Q: What is the target, and where does the antibody Fv sit on it?

Target sequence: MEIRIELQENDQQKEFFLYDGDKKIGELTFSVKDGYMIINHTGVNVEYRGQGLAEKLVLKGIDYAKENNLKIRPYCSYVSNYMMKHPEYQDIL

Starting Fv: VH: QVQLVQSGAEVKKPGSSVKVSCKASGGSINNDPINWVRQAPGQGLEWMGGIIPIYDTTNYAQKFQGRVTITADKSTSTAYMELSSLRSEDTAVYYCARPAGYDPDNPEGLSVWGQGTTVTVSS VL: QSVLTQPPSASGTPGQRVTISCSGSSSNGRLPFINWYQQLPGTAPKLLIYDNDDRPSGVPDRFSGSKSGTSASLAISGLQSEDEADYYCAADDFRILGVVFGGGIKLTVL

Modelled complex:
């Protein structure tokens, strides 16, 4: 398994795509507005679940927010739940 | 379109409990937070607590901590709010509400509301 | 924890523009994104504006939102008698999976 995460952009939103080699297996979808990183979707293909890959996407999102001096608005339930259970990240909400 | 349908009005005595249901139709409740908001007569909106059903993650406003229990039954797409040790000041309309989910037209905020459930607490 | 403050009432005349306000304080000194809700008498609240200035599908463009510093505003142009309602600003608090509502403002159309 050869896991990597790449940033993709279009006019209205940004995505971190999760890859296994050439196969896209997940995504974290967001936009940036008024100093916030607004995360509205996180997904991992069902055959890849249970391997901590969604957490890798969230951690990439957190790093992006810190690097760009952004706060996070987690509209995605996965990210919202993750950050409630990880108080070390609550200062960037 | 997802709709939230709540249980009917209740009249309760002080010291008792009430359990209000909130059933989703036209969609599932599993992946989106369900919020409970109340409004006493002539008063503003007051958030009570919420649940993310797929994770069973709950949180409650400090004012209601210890008296409120919020649950969900994923198989019936129904959320519940139970308020115990009722007092006359708990007389209010109780709403369930949620965001639209992953919907680019209405992605944020509480865009889906139940019709409200009137709970009257009187001796 | 954030506290959102609204004046208790406002008024306007049909056809005019009215602006109603919401001001906040929070422990981190930053006003979060503000949502606006309209509540007609005897009905559930309705989302008018989300994320400061975005309008859900089906909400007329005479409703607009803005935010500057620690203050947010809802503007209603072309005021109509059916706009007589209570208006709430609100903010999500993702630390607690919660929502903070302002006290509400009663808009009277004279």
């Amino acid at each position: 398994m050869e896991i990597r995460i790449e940033l993709q952009e279009n006019d209205q939103q940004k995505e971190f795509f999760l890859y296994d080699g050439d196969k896209k297996i997940g995504e974290l979808t967001f936009s940036v507005k008024d100093g916030y990183m607004i995360i509205n979707h996180t997904g991992v293909n069902v055959e890849y679940r249970g391997q901590g890959l969604a957490e890798k996407l969230v951690l990439k999102g957190i790093d992006y927010a810190k690097e760009n001096n952004l706060k996070i608005r987690p509209y995605c339930s996965y990210v919202s739940n993750y950050m409630m259970k990880h108080p070390e990240y609550q200062d960037i909400l | 379109q997802v709709q939230l349908v709540q249980s009917g009005a209740e009249v309760k005595k002080p010291g008792s409990s009430v359990k209000v249901s909130c059933k989703a139709s036209g969609g599932s409740i599993n992946n989106d937070p369900i919020n409970w908001v109340r409004q006493a007569p002539g008063q503003g909106l007051e958030w009570m607590g919420g649940i993310i059903p797929i994770y069973d993650t709950t949180n409650y406003a400090q004012k209601f901590q210890g008296r409120v229990t919020i649950t969900a039954d994923k198989s019936t797409s129904t959320a519940y709010m139970e308020l115990s040790s009722l007092r006359s000041e708990d007389t209010a309309v109780y709403y369930c509400a949620r965001p639209a989910g992953y919907d680019p037209d209405n992605p944020e905020g509480l865009s889906v509301w139940g019709q409200g459930t009137t709970v009257t607490v009187s001796s | 924890q954030s506290v959102l403050t609204q004046p208790p009432s406002a008024s306007g005349t049909p056809g005019q523009r009215v602006t109603i306000s919401c001001s906040g304080s929070s422990s981190n000194g930053r006003l979060p994104f503000i949502n606006w809700y309209q509540q007609l008498p005897g009905t559930a609240p309705k989302l008018l504006i989300y994320d400061n200035d975005d309008r859900p599908s089906g909400v007329p463009d005479r409703f607009s939102g803005s935010k500057s510093g620690t203050s947010a505003s809802l503007a209603i142009s072309g005021l109509q008698s059916e706009d007589e309602a209570d208006y709430y600003c609100a903010a999500d608090d993702f630390r607690i999976l919660g929502v903070v509502f302002g006290g509400g403002i009663k808009l009277t159309v004279l």

A: It is a GCN5-related N-acetyltransferase from Flavobacteriales. VL mainly faces the target's strands and loops around Lys33, Asp34, Tyr36, Arg73 and Tyr75, while VH covers helical Ser77, Tyr78, Asn81 and Met84. Numbering is sequential along each chain. Every structure and change in binding here is computed, not measured.

Q: Suppose the starting design, our first incumbent, acquires VL phenylalanine 33 to leucine. Which way does binding move?

A: Sharply downward, the prediction says. This CDR-L1 ring lies against target Lys33, Asp34, Tyr36, Ile38 and Arg73, and with leucine no reliable pose emerges. This particular design may depend on the ring's broad coverage.

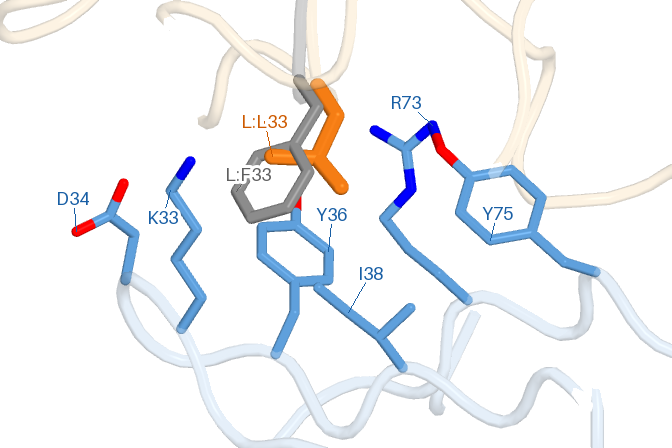
VL phenylalanine 33 to leucine near target Tyr36, Ile38 and Arg73, with the old side chain gray, the new one orange and target residues blue. These views use one predicted model apiece and draw its polar contacts as dashes; a bond that most other predictions lack is treated as absent in the text.

Q: True or false: VH aspartate 32 to serine strengthens binding.

A: False; predicted binding gets far weaker, and the Fv cannot be placed with confidence. This CDR-H1 aspartate has no lasting contact with the target, so contacts do not explain the loss.

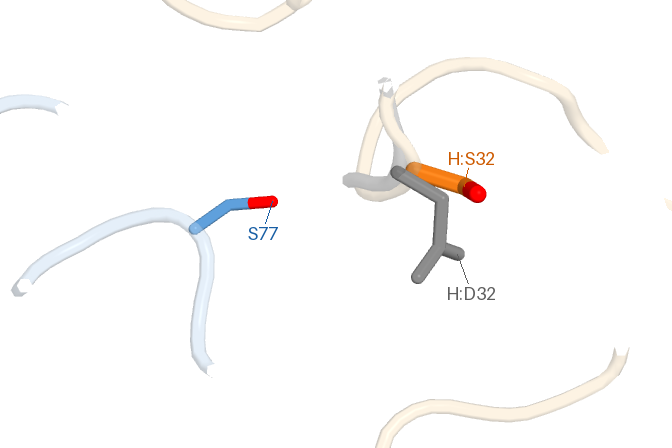
VH aspartate 32 to serine near target Ser77.

Q: Does VH proline 33 to isoleucine make the association less stable?

A: No, the modelled association becomes more stable, and this variant is the new incumbent. The CDR-H1 proline makes no steady contact, and isoleucine only grazes target Ser80. The benefit may come from freeing the loop of proline's backbone constraint.

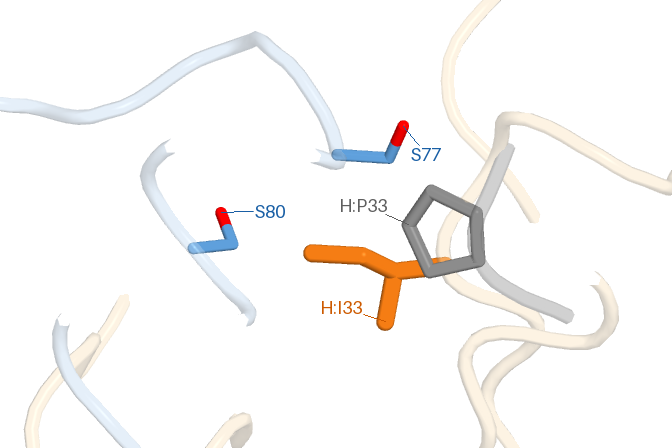
VH proline 33 to isoleucine near target Ser77 and Ser80.

Q: I only have budget for improvements. Does VH tyrosine 55 to asparagine qualify?

A: It doesn't; expected binding drops steeply. The CDR-H2 tyrosine rests on target Ser77, Tyr78 and Asn81, while asparagine leaves the pose uncertain. A small polar amide probably cannot cover that helix as a ring does.

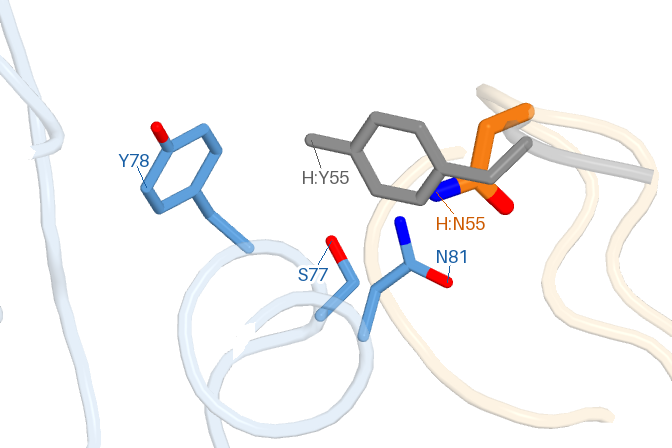
VH tyrosine 55 to asparagine beside target Ser77, Tyr78 and Asn81.

Q: Does VL asparagine 28 to tyrosine weaken or strengthen the association?

A: It weakens it, as modelled. The CDR-L1 asparagine just brushes target Lys71, whereas tyrosine meets target Arg73 and Tyr75 in a shifted pose. Packing is lost elsewhere, on target Ile38, Met84 and Leu93, which may outweigh the new contacts.

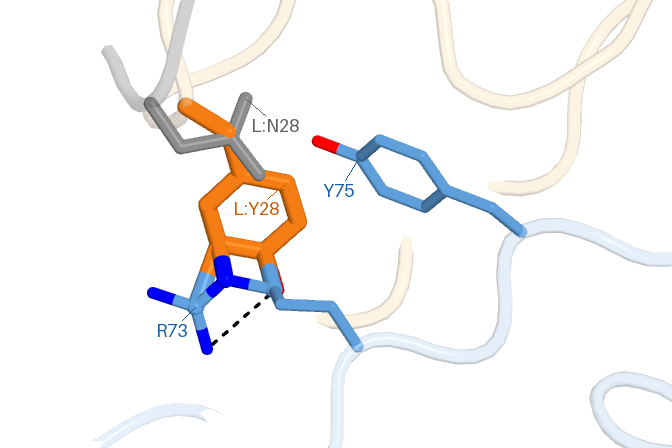
VL asparagine 28 to tyrosine with target Arg73 and Tyr75.

Q: Does pairing VL asparagine 52 to arginine with VL aspartate 92 to methionine cost us anything?

A: Yes, much of the predicted binding is lost, and no dependable pose remains. In the incumbent, Asn52 of CDR-L2 hydrogen-bonds to target Asp34, and Asp92 of CDR-L3 forms a salt bridge with target Arg73 and a hydrogen bond to Tyr75. This step cannot separate the swaps.

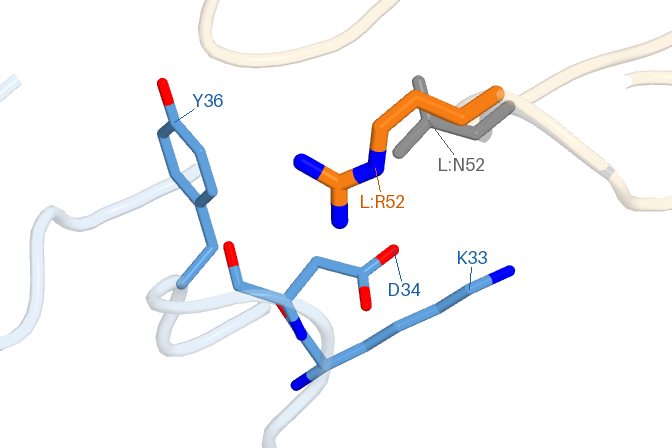
VL asparagine 52 to arginine near target Lys33, Asp34 and Tyr36.

Q: If the incumbent acquires VH threonine 57 to methionine, where does binding go?

A: Far downward, by prediction, with no settled pose. The CDR-H2 threonine hydrogen-bonds to target Asn81 and touches Met84. Methionine lacks the hydroxyl and may be too long for this spot.

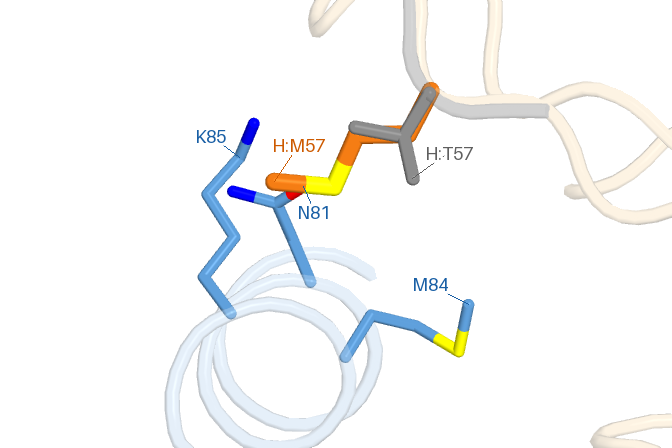
VH threonine 57 to methionine beside target Asn81, Met84 and Lys85.

Q: True or false: VL phenylalanine 33 to leucine strengthens binding now that VH Ile33 is present.

A: True, computed binding improves, and the swap joins the incumbent. Leucine keeps hydrophobic packing against target Tyr36 and Ile38 and still meets Asp34 and Arg73, though it leaves Lys33, and VL Phe94 leaves target Leu93. Only VH Ile33 distinguishes this from the first step, so the swap's effect depends on its background, in a way the contacts do not explain.

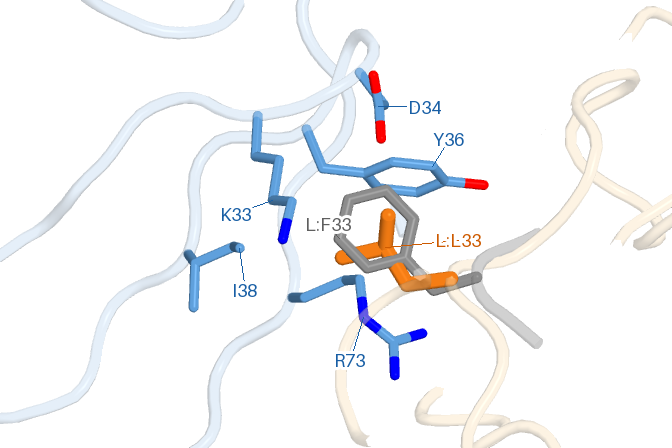
VL phenylalanine 33 to leucine among target Asp34, Tyr36, Ile38 and Arg73.

Q: Does VL asparagine 52 to arginine alone make the association less stable?

A: Yes, it is predicted to be much less stable, with no trustworthy pose. Arginine might seem a good partner for target Asp34, but it probably fits less well than the short hydrogen-bonding asparagine, and nearby target Lys33 may repel it.

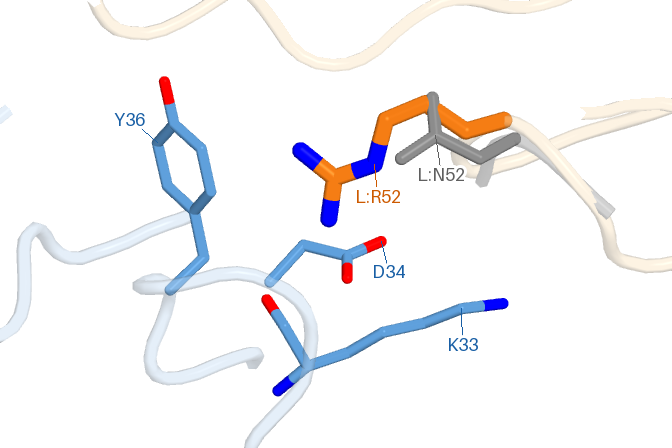
VL asparagine 52 to arginine beside target Lys33, Asp34 and Tyr36.

Q: Does VL asparagine 28 to isoleucine, together with VL isoleucine 96 to phenylalanine, earn a place in my budget?

A: It doesn't; modelled binding falls a long way, and the pose is unresolved. VL Asn28 only skims target Lys71, and Ile96 of CDR-L3 has no regular partner. Loop shape may suffer, but the contacts single out neither swap.

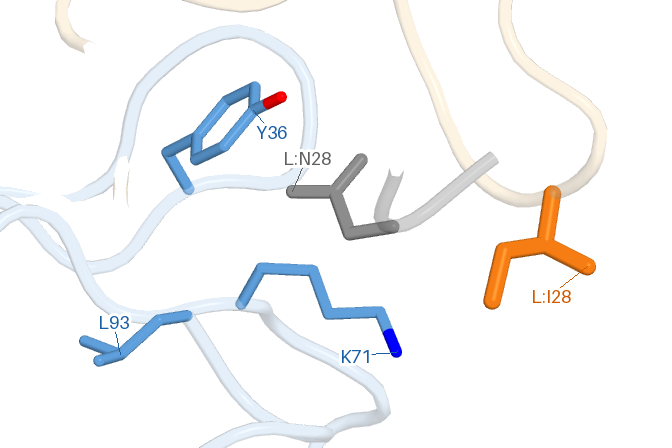
VL asparagine 28 to isoleucine near target Tyr36, Lys71 and Leu93.

Q: Does VL aspartate 92 to tryptophan plus VL arginine 95 to asparagine weaken or strengthen the association?

A: The pair weakens it in the prediction, and the Fv sits differently. In CDR-L3, Asp92 holds target Arg73 and Tyr75, while Arg95 bonds to the backbone of target Gln90 and leans on Leu93. After the swaps, tryptophan lies against target Asn40 and Tyr75, and asparagine reaches target Gln12 and Lys33. Either change could be responsible.

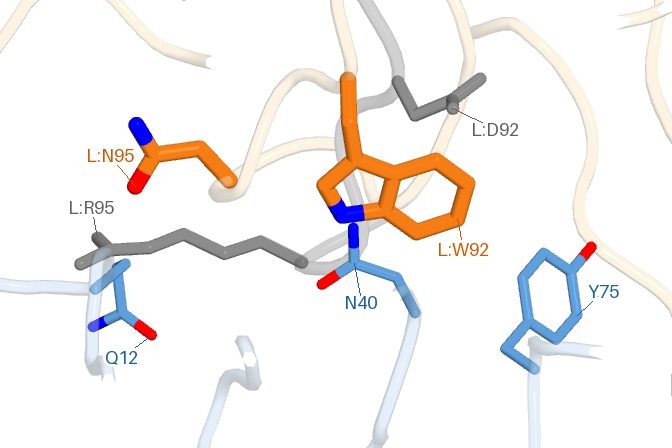
VL aspartate 92 to tryptophan and arginine 95 to asparagine, with target Gln12, Asn40 and Tyr75.

Q: Is there a cost to VH proline 99 to leucine with VH glutamate 108 to glycine?

A: No, predicted binding gains, and both CDR-H3 swaps enter the incumbent. Leucine lightly touches target Tyr75 where proline has no steady contact, and glycine keeps only a trace of glutamate's packing on that ring. VL Arg30 trades a hydrogen bond to the backbone of target Gly35 for a salt bridge with Asp34. Meanwhile VL Asp92 loses its bridge to target Arg73, and VH Tyr102 leaves target His41. The loop may settle better, but neither swap can claim the credit alone.

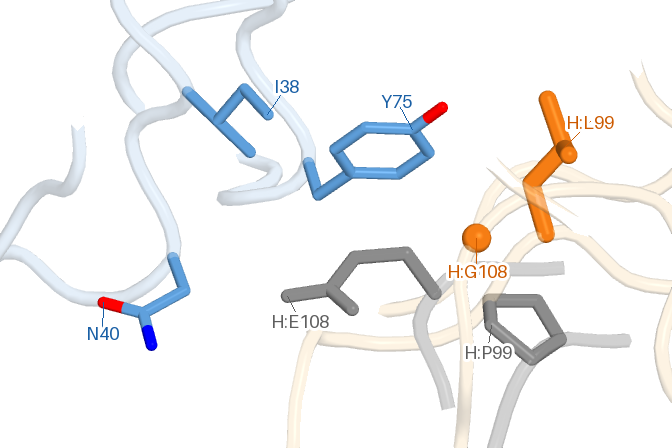
VH proline 99 to leucine and glutamate 108 to glycine, near target Ile38, Asn40 and Tyr75.

Q: Which direction would binding move with VL aspartate 51 to serine?

A: Probably nowhere; the prediction stays about flat, so the incumbent stands. Either CDR-L2 residue makes a backbone hydrogen bond with target Lys33, suggesting the charge is dispensable here. Serine adds packing on that lysine, and CDR-H3 on target Tyr75 and His41, without evident benefit.

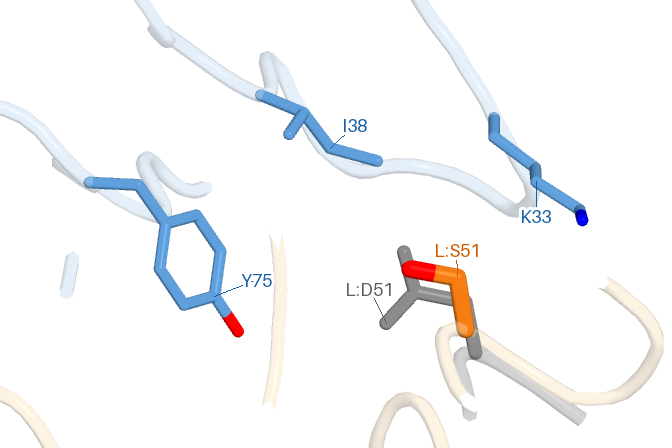
VL aspartate 51 to serine beside target Lys33, Ile38 and Tyr75.

Q: True or false: VL phenylalanine 94 to serine strengthens binding.

A: False; computed binding gets weaker. The CDR-L3 ring covers target Arg73, Pro74 and Tyr75, whereas serine touches only Leu93. VL Asp92 also lets go of target Tyr75, and extra VH packing apparently fails to compensate.

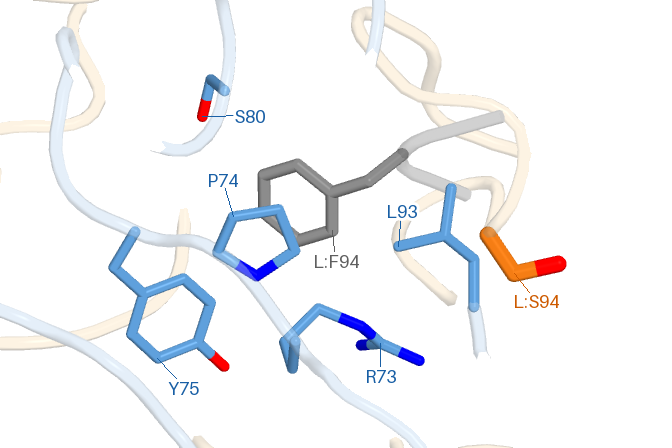
VL phenylalanine 94 to serine near target Arg73, Pro74, Tyr75 and Leu93.

Q: Do VH threonine 58 to isoleucine and VH aspartate 105 to tyrosine together destabilize the association?

A: No, expected stability is about the same, and neither is kept. These CDR-H2 and CDR-H3 positions have no persistent target contact before or after, which fits the result.

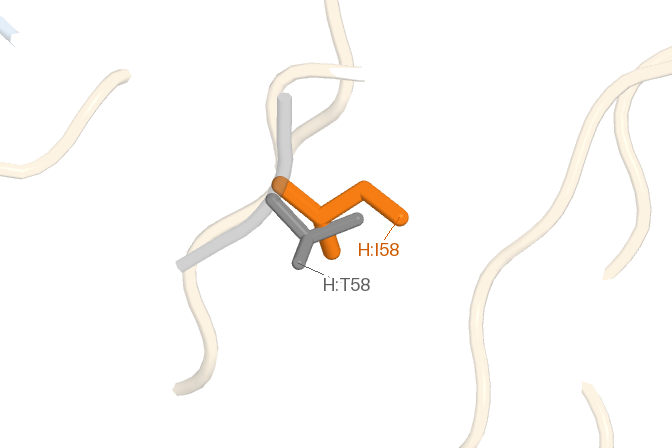
VH threonine 58 to isoleucine, with no target residue near enough to draw.

Q: Does VL phenylalanine 94 to tyrosine cost us anything?

A: Yes, binding is predicted to drop. The ring still covers target Arg73, Pro74 and Tyr75, but VL Asp92 loses its hydrogen bond and packing with target Tyr75, which bonds to VL Asp51 instead. Serine at VL 94 disrupts the same Asp92 contacts, so phenylalanine may help position its neighbor.

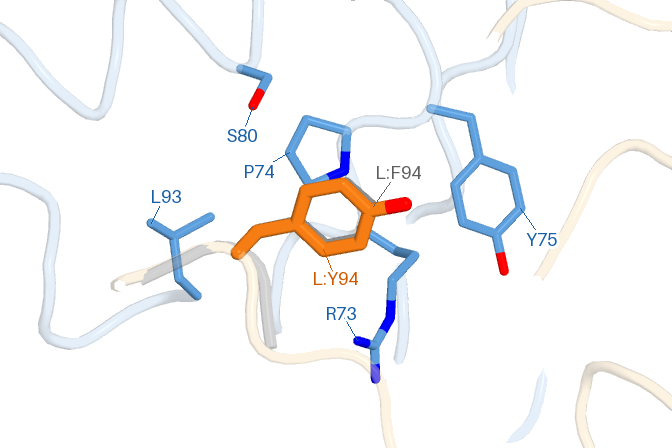
VL phenylalanine 94 to tyrosine beside target Arg73, Pro74 and Tyr75.

Q: Which design comes out best overall?

A: The incumbent, with VH Ile33, Leu99 and Gly108 and VL Leu33, is predicted to bind far better than the start, with a confidently modelled interface.

Its sequence: VH: QVQLVQSGAEVKKPGSSVKVSCKASGGSINNDIINWVRQAPGQGLEWMGGIIPIYDTTNYAQKFQGRVTITADKSTSTAYMELSSLRSEDTAVYYCARLAGYDPDNPGGLSVWGQGTTVTVSS VL: QSVLTQPPSASGTPGQRVTISCSGSSSNGRLPLINWYQQLPGTAPKLLIYDNDDRPSGVPDRFSGSKSGTSASLAISGLQSEDEADYYCAADDFRILGVVFGGGIKLTVL

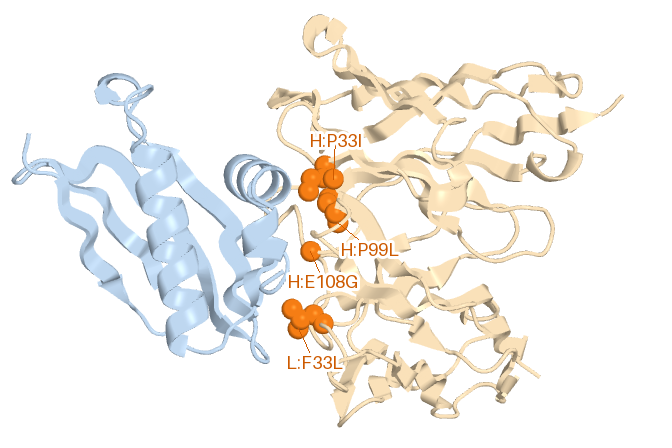
The whole final complex, target pale blue and binder pale orange, with side chains that differ from the start as orange spheres.

Q: What does this target want from a binder?

A: On the target helix around Asn81, the predictions favor an aromatic ring at VH 55 and a small hydrogen-bonding threonine at VH 57. They favor phenylalanine at VL 94 over target Arg73, Pro74 and Tyr75, with VL Asp92 bonding to that tyrosine. Target Tyr36 and Ile38 take a hydrophobic residue at VL 33, with leucine preferred once VH Ile33 is present. Target Asp34 suits a short amide at VL 52 and pairs with VL Arg30 and Lys67, while target Lys33 pairs with VL Asp53 and Asp54, though no swap tests those salt bridges.

The predictions also favor VH Ile33 and the combination of VH Leu99 and Gly108, despite their light contacts. They argue against asparagine at VH 55, long side chains at VH 57 or VL 52, serine or tyrosine at VL 94, and tyrosine at VL 28. They favor keeping VH Asp32 too, so a residue without target contacts is not necessarily free to change.